# Side-chain changes in a minibinder against a bacterial DUF4402 protein

The target was a bacterial DUF4402 domain-containing protein, of which the sequence used may represent a single domain.

Target sequence: MMSASNLVLVQTAVLQPQAFVTIAVDTAYVASQQGQNISHGVYMMDNQVSNGSTNEGQMELSTVVPVGSLIGFNTVPINPGSGDTVIITGFTVSQGSVFGSQGYPQQQPPIGTEPVGAYWIGQAMNVGHQTYQIQIKVTVGQLRPISYYVNWDPFITAK

Starting minibinder, 93 residues: QIKIFSEESVKKIQKKVNSEQFHNIYRSFFKLYLYALQGQIEYVEEAIDEVIEIIKKYAKKLGLLLKKLAINLIEKLQENGLDIDDSILLKIN

The site on the target combined strand residues, including T22, A24, Y43, M45 and D46, with loop residues such as D26, H40, G57 and I78 and the helical residues Y29 and V49. The binder met this surface mainly through its second helix. All structures and binding effects described here came from a structure prediction model, not from experiments. Each round made one change to the template, the best design up to that point.

## Along the binder's second helix

In round 1, L34F was predicted to strengthen binding greatly. Leucine had lain against target L7, T22 and M45, whereas phenylalanine kept T22 and M45, left L7 and reached D46. The broad ring probably covered these strand residues more fully, although the binder also shifted, and its F30 lost contact with target T22. This variant became the template.

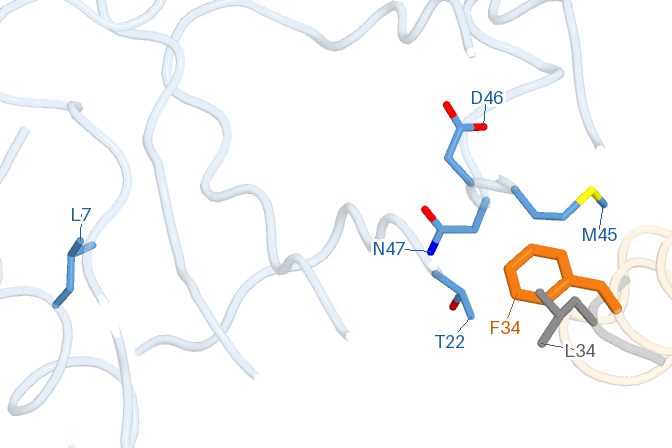
L34F beside target L7, T22, M45, D46 and N47, with the old side chain in gray, the new one in orange and target residues in blue. These views use one predicted model apiece and draw its polar contacts as dashes; a bond that most other predictions lack is treated as absent in the text.

Round 2 introduced H23I, which gave a large predicted loss. Histidine had touched target H40 and Y43 and formed hydrogen bonds to Y43 and the G41 backbone. With isoleucine, the binder could not be placed reliably, plausibly because a hydrocarbon side chain cannot supply such bonds. The template kept H23.

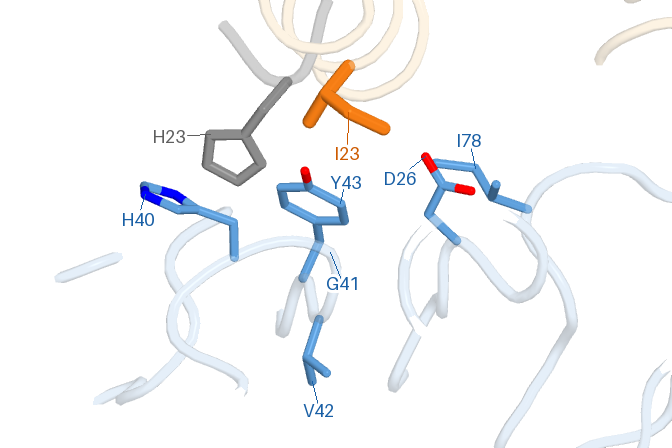
H23I with target D26, H40, G41, V42, Y43 and I78.

F22Y, in round 3, produced a better predicted binder and was carried forward. Both rings only grazed target D26, so direct contacts did not explain the benefit of the added hydroxyl. Elsewhere, binder H23 gained contact with target Y29 but lost its hydrogen bond to the G41 backbone, and binder Y35 parted from target E56.

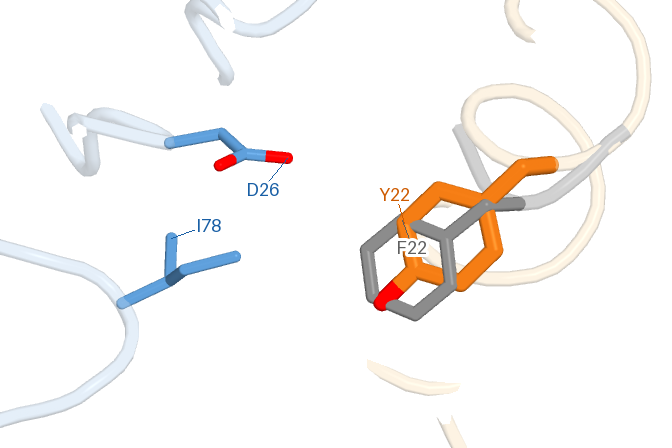
F22Y with target D26 and I78.

The round 4 change, R27Y, was predicted to impair binding severely. Arginine had rested against target Y43, G57 and Q58, while the tyrosine variant had no dependable placement. A flexible, positively charged chain may suit this loop, with its backbone carbonyls and acidic E56, better than a rigid ring. R27 stayed in the template.

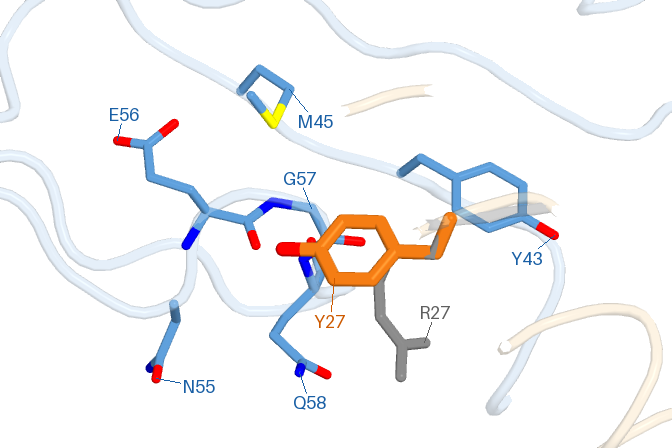
R27Y, laid onto the earlier design's pose, with target Y43, M45, E56, G57 and Q58.

## The surface around target Y29, Y43 and I78

Round 5 tested Y26I, a much poorer predicted binder. Tyrosine had spanned target Y43 and I78, but isoleucine reached only Y43, suggesting that the ring was needed to bridge strand and loop. Binder F30 traded target Y43 for I78, and new hydrogen bonds from binder Y22 to target D26 and from binder Q38 to target T22 did not compensate. The change was dropped.

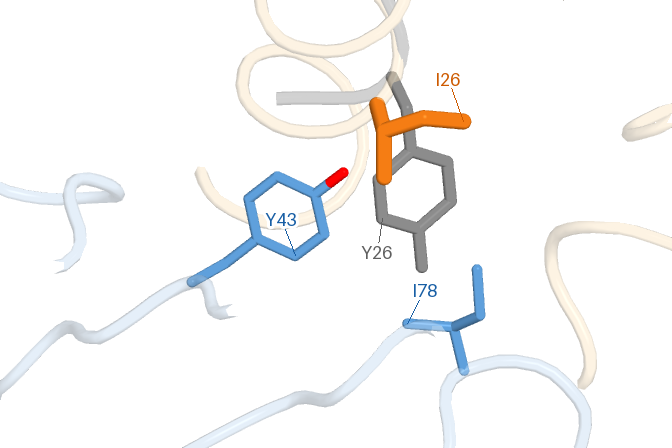
Y26I with target Y43 and I78.

A predicted gain followed from S19T in round 6. Serine and threonine both sat against target Y29, so the contacts offered no clear cause. Threonine retains a hydroxyl and adds a methyl group, which may have fitted the aromatic ring more snugly. The template now carried S19T, F22Y and L34F.

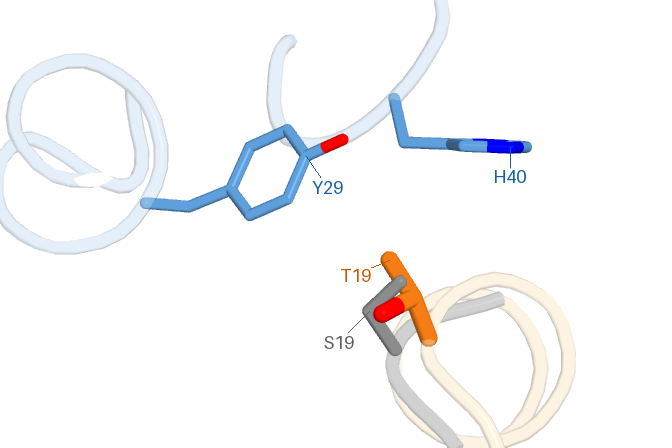
S19T with target Y29 and H40.

Round 7 applied Y26I to this newer template, and it was again predicted to weaken binding greatly. As before, isoleucine held target Y43 and gave up I78, which binder F30 took over. Binder E20 also lost target H40, and binder H23 lost target D26 and G41. Y26 was retained.

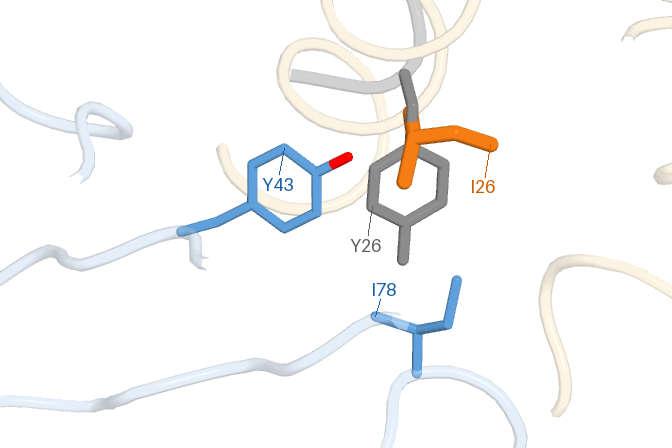
Y26I in the T19 template, with target Y43 and I78.

H23I returned in round 8 and was predicted to diminish binding sharply. In this template, histidine nestled among target D26, Y29, H40, G41 and Y43 and hydrogen-bonded to Y43. The isoleucine variant once more lacked a reliable position and was set aside. Since the template no longer had the bond to G41, that bond alone was unlikely to explain the preference for histidine.

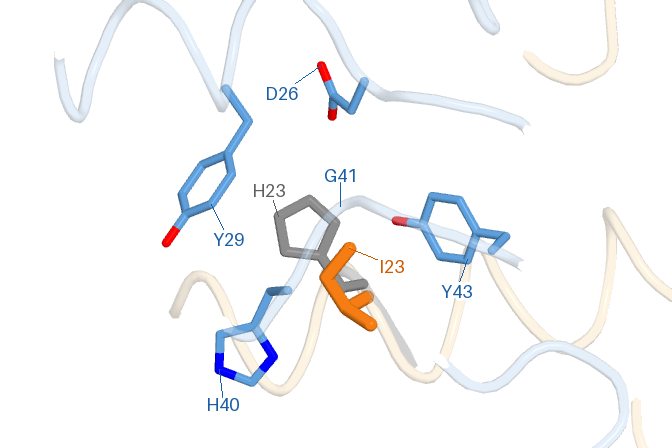
H23I, laid onto the earlier design's pose, with target D26, Y29, H40, G41 and Y43.

In round 9, Y26V brought a large predicted loss and was not kept. Like isoleucine, valine touched target Y43 but missed I78, while binder H23 lost target D26 and G41 and binder F30 lost target A24. Hydrophobicity alone seemed insufficient here. Both replacements are shorter than tyrosine and branch at the beta carbon, a shape that helices tend to accommodate less readily.

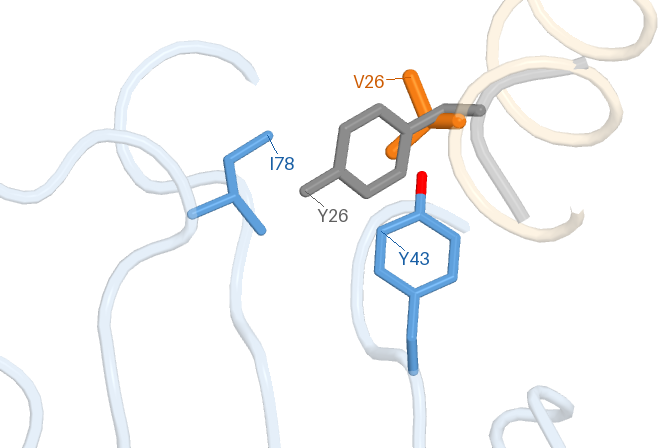
Y26V with target Y43 and I78.

## The patch around target M45

Round 10 made the reversion F34L, which was predicted to weaken binding. Leucine preserved the contacts with target T22 and M45 but not with D46, and a new hydrogen bond from binder Q40 to the target D46 backbone did not make up the difference. This agreed with round 1 in suggesting that the ring's reach mattered, and F34 remained.

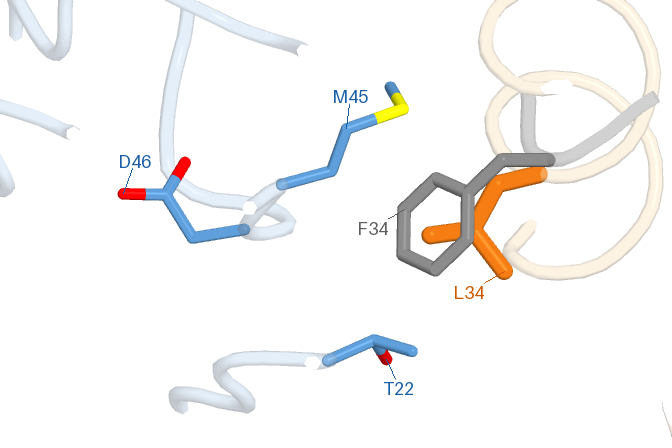
F34L with target T22, M45 and D46.

Y35H, in round 11, gave a poorer predicted binder. Tyrosine had covered target M45 and V49, whereas histidine met only M45. The smaller, more polar ring was probably a worse match for these nonpolar side chains. Contacts also rearranged around binder H23, which regained its hydrogen bond to the target G41 backbone but lost D26 and Y29. The template was unchanged.

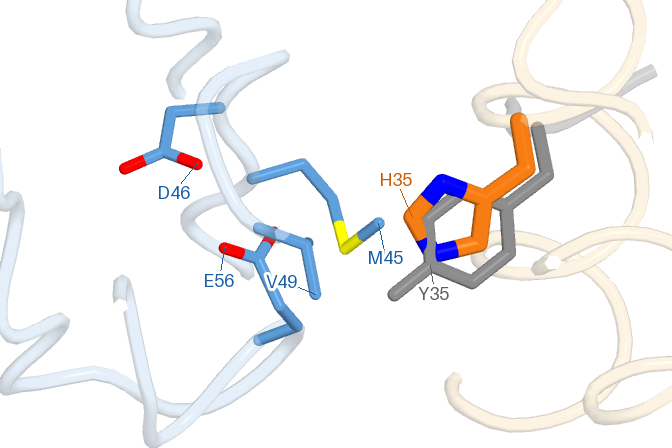
Y35H with target M45, D46, V49 and E56.

In round 12, F34V was predicted to impair binding severely and was discarded. Valine kept target T22 and M45 and lost D46. Farther along the helix, binder E20 left target H40, and binder R27 lost its hydrogen bond to the target G57 backbone. The order of phenylalanine, leucine and then valine suggested that this position rewarded bulk, although valine's low helix propensity may have contributed.

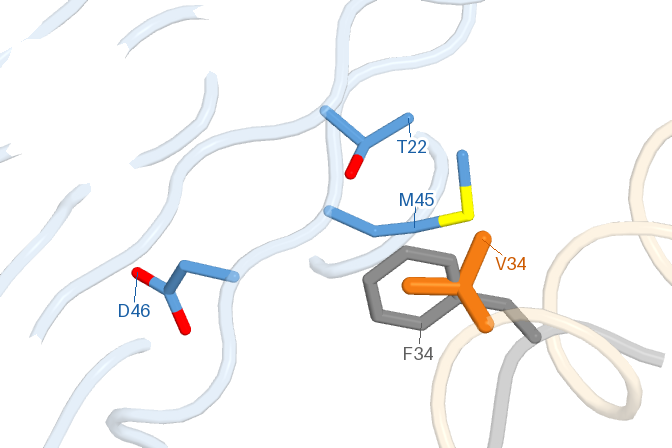
F34V with target T22, M45 and D46.

Round 13 introduced Y35M, and the predicted loss was large. Methionine touched target E56 instead of M45 and V49, and binder R27 again lost its hydrogen bond to target G57. Together with the milder result for histidine, this suggested that a flat ring held the patch better than a flexible chain. The template kept Y35.

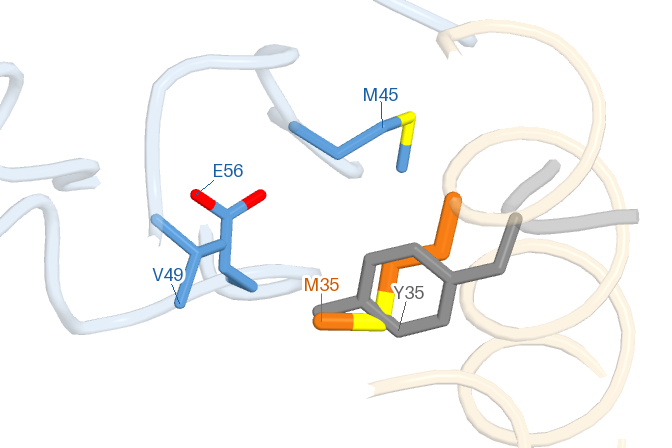
Y35M with target M45, V49 and E56.

## The edge near target D26

H23R, the round 14 change, yielded a much poorer predicted binder and was not adopted. Histidine had fitted among target D26, Y29, H40, G41 and Y43, but no trustworthy arrangement of the complex emerged with arginine. Because arginine can also donate hydrogen bonds, polarity alone appeared inadequate. Histidine's compact shape and bonding geometry could account for its advantage over both arginine and isoleucine.

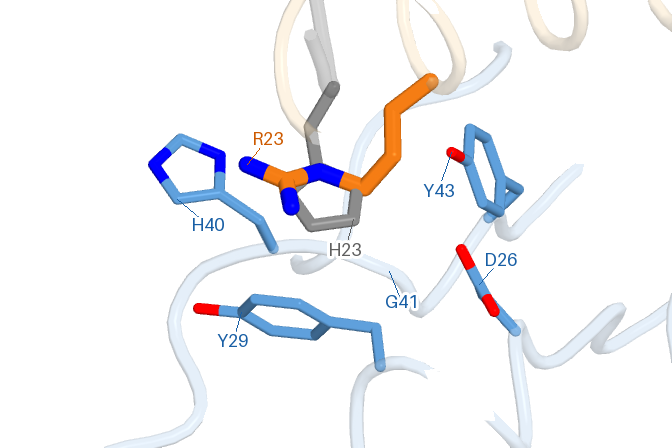
H23R with target D26, Y29, H40, G41 and Y43.

In round 15, Y22H was predicted to diminish binding greatly, and Y22 was retained. Tyrosine had only brushed target D26, and histidine made no consistent contact, a difference too small to explain the result readily. The effect may have been indirect, since binder H23 lost target G41, binder F30 lost target A24, and binder R27 lost its hydrogen bond to target G57.

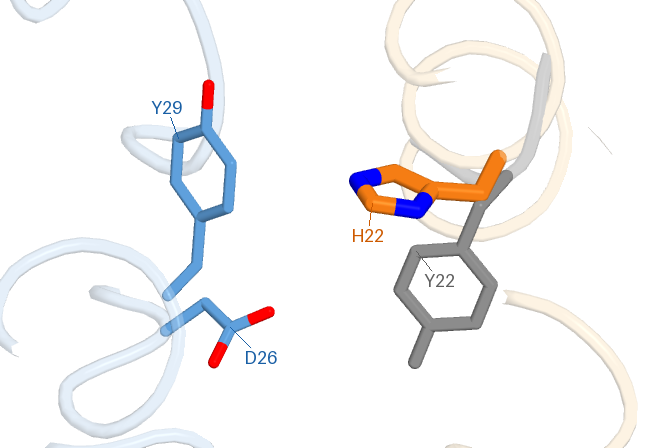
Y22H with target D26 and Y29.

## The interface as a whole

The best design overall came from round 6 and combined S19T, F22Y and L34F. It was a far better predicted binder than the starting design, and its interface was modelled with confidence.

Final sequence: QIKIFSEESVKKIQKKVNTEQYHNIYRSFFKLYFYALQGQIEYVEEAIDEVIEIIKKYAKKLGLLLKKLAINLIEKLQENGLDIDDSILLKIN

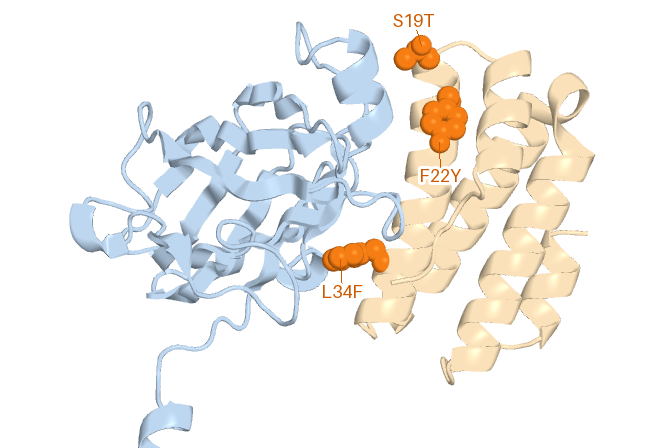
The final complex, with the target in pale blue, the binder in pale orange and the side chains changed by S19T, F22Y and L34F as orange spheres.

The predictions favored a helix that laid large aromatic side chains across the site: binder Y26 bridging target Y43 and I78, binder F34 covering target T22, M45 and D46, and binder Y35 spanning target M45 and V49. Binder F30 lay between them, against target A24, Y43 and M45, but was never varied.

They also favored specific polar residues, with binder H23 hydrogen-bonded to target Y43 and binder R27 to the target G57 backbone. At the margin, threonine was preferred to serine at binder position 19, and tyrosine to phenylalanine or histidine at position 22, despite little direct contact there.

The predictions argued against aliphatic replacements at binder positions 26, 34 and 35, histidine at 22 or 35, isoleucine or arginine at 23, and tyrosine at 27. Where an aromatic side chain was shortened or removed, new contacts elsewhere did not restore predicted binding.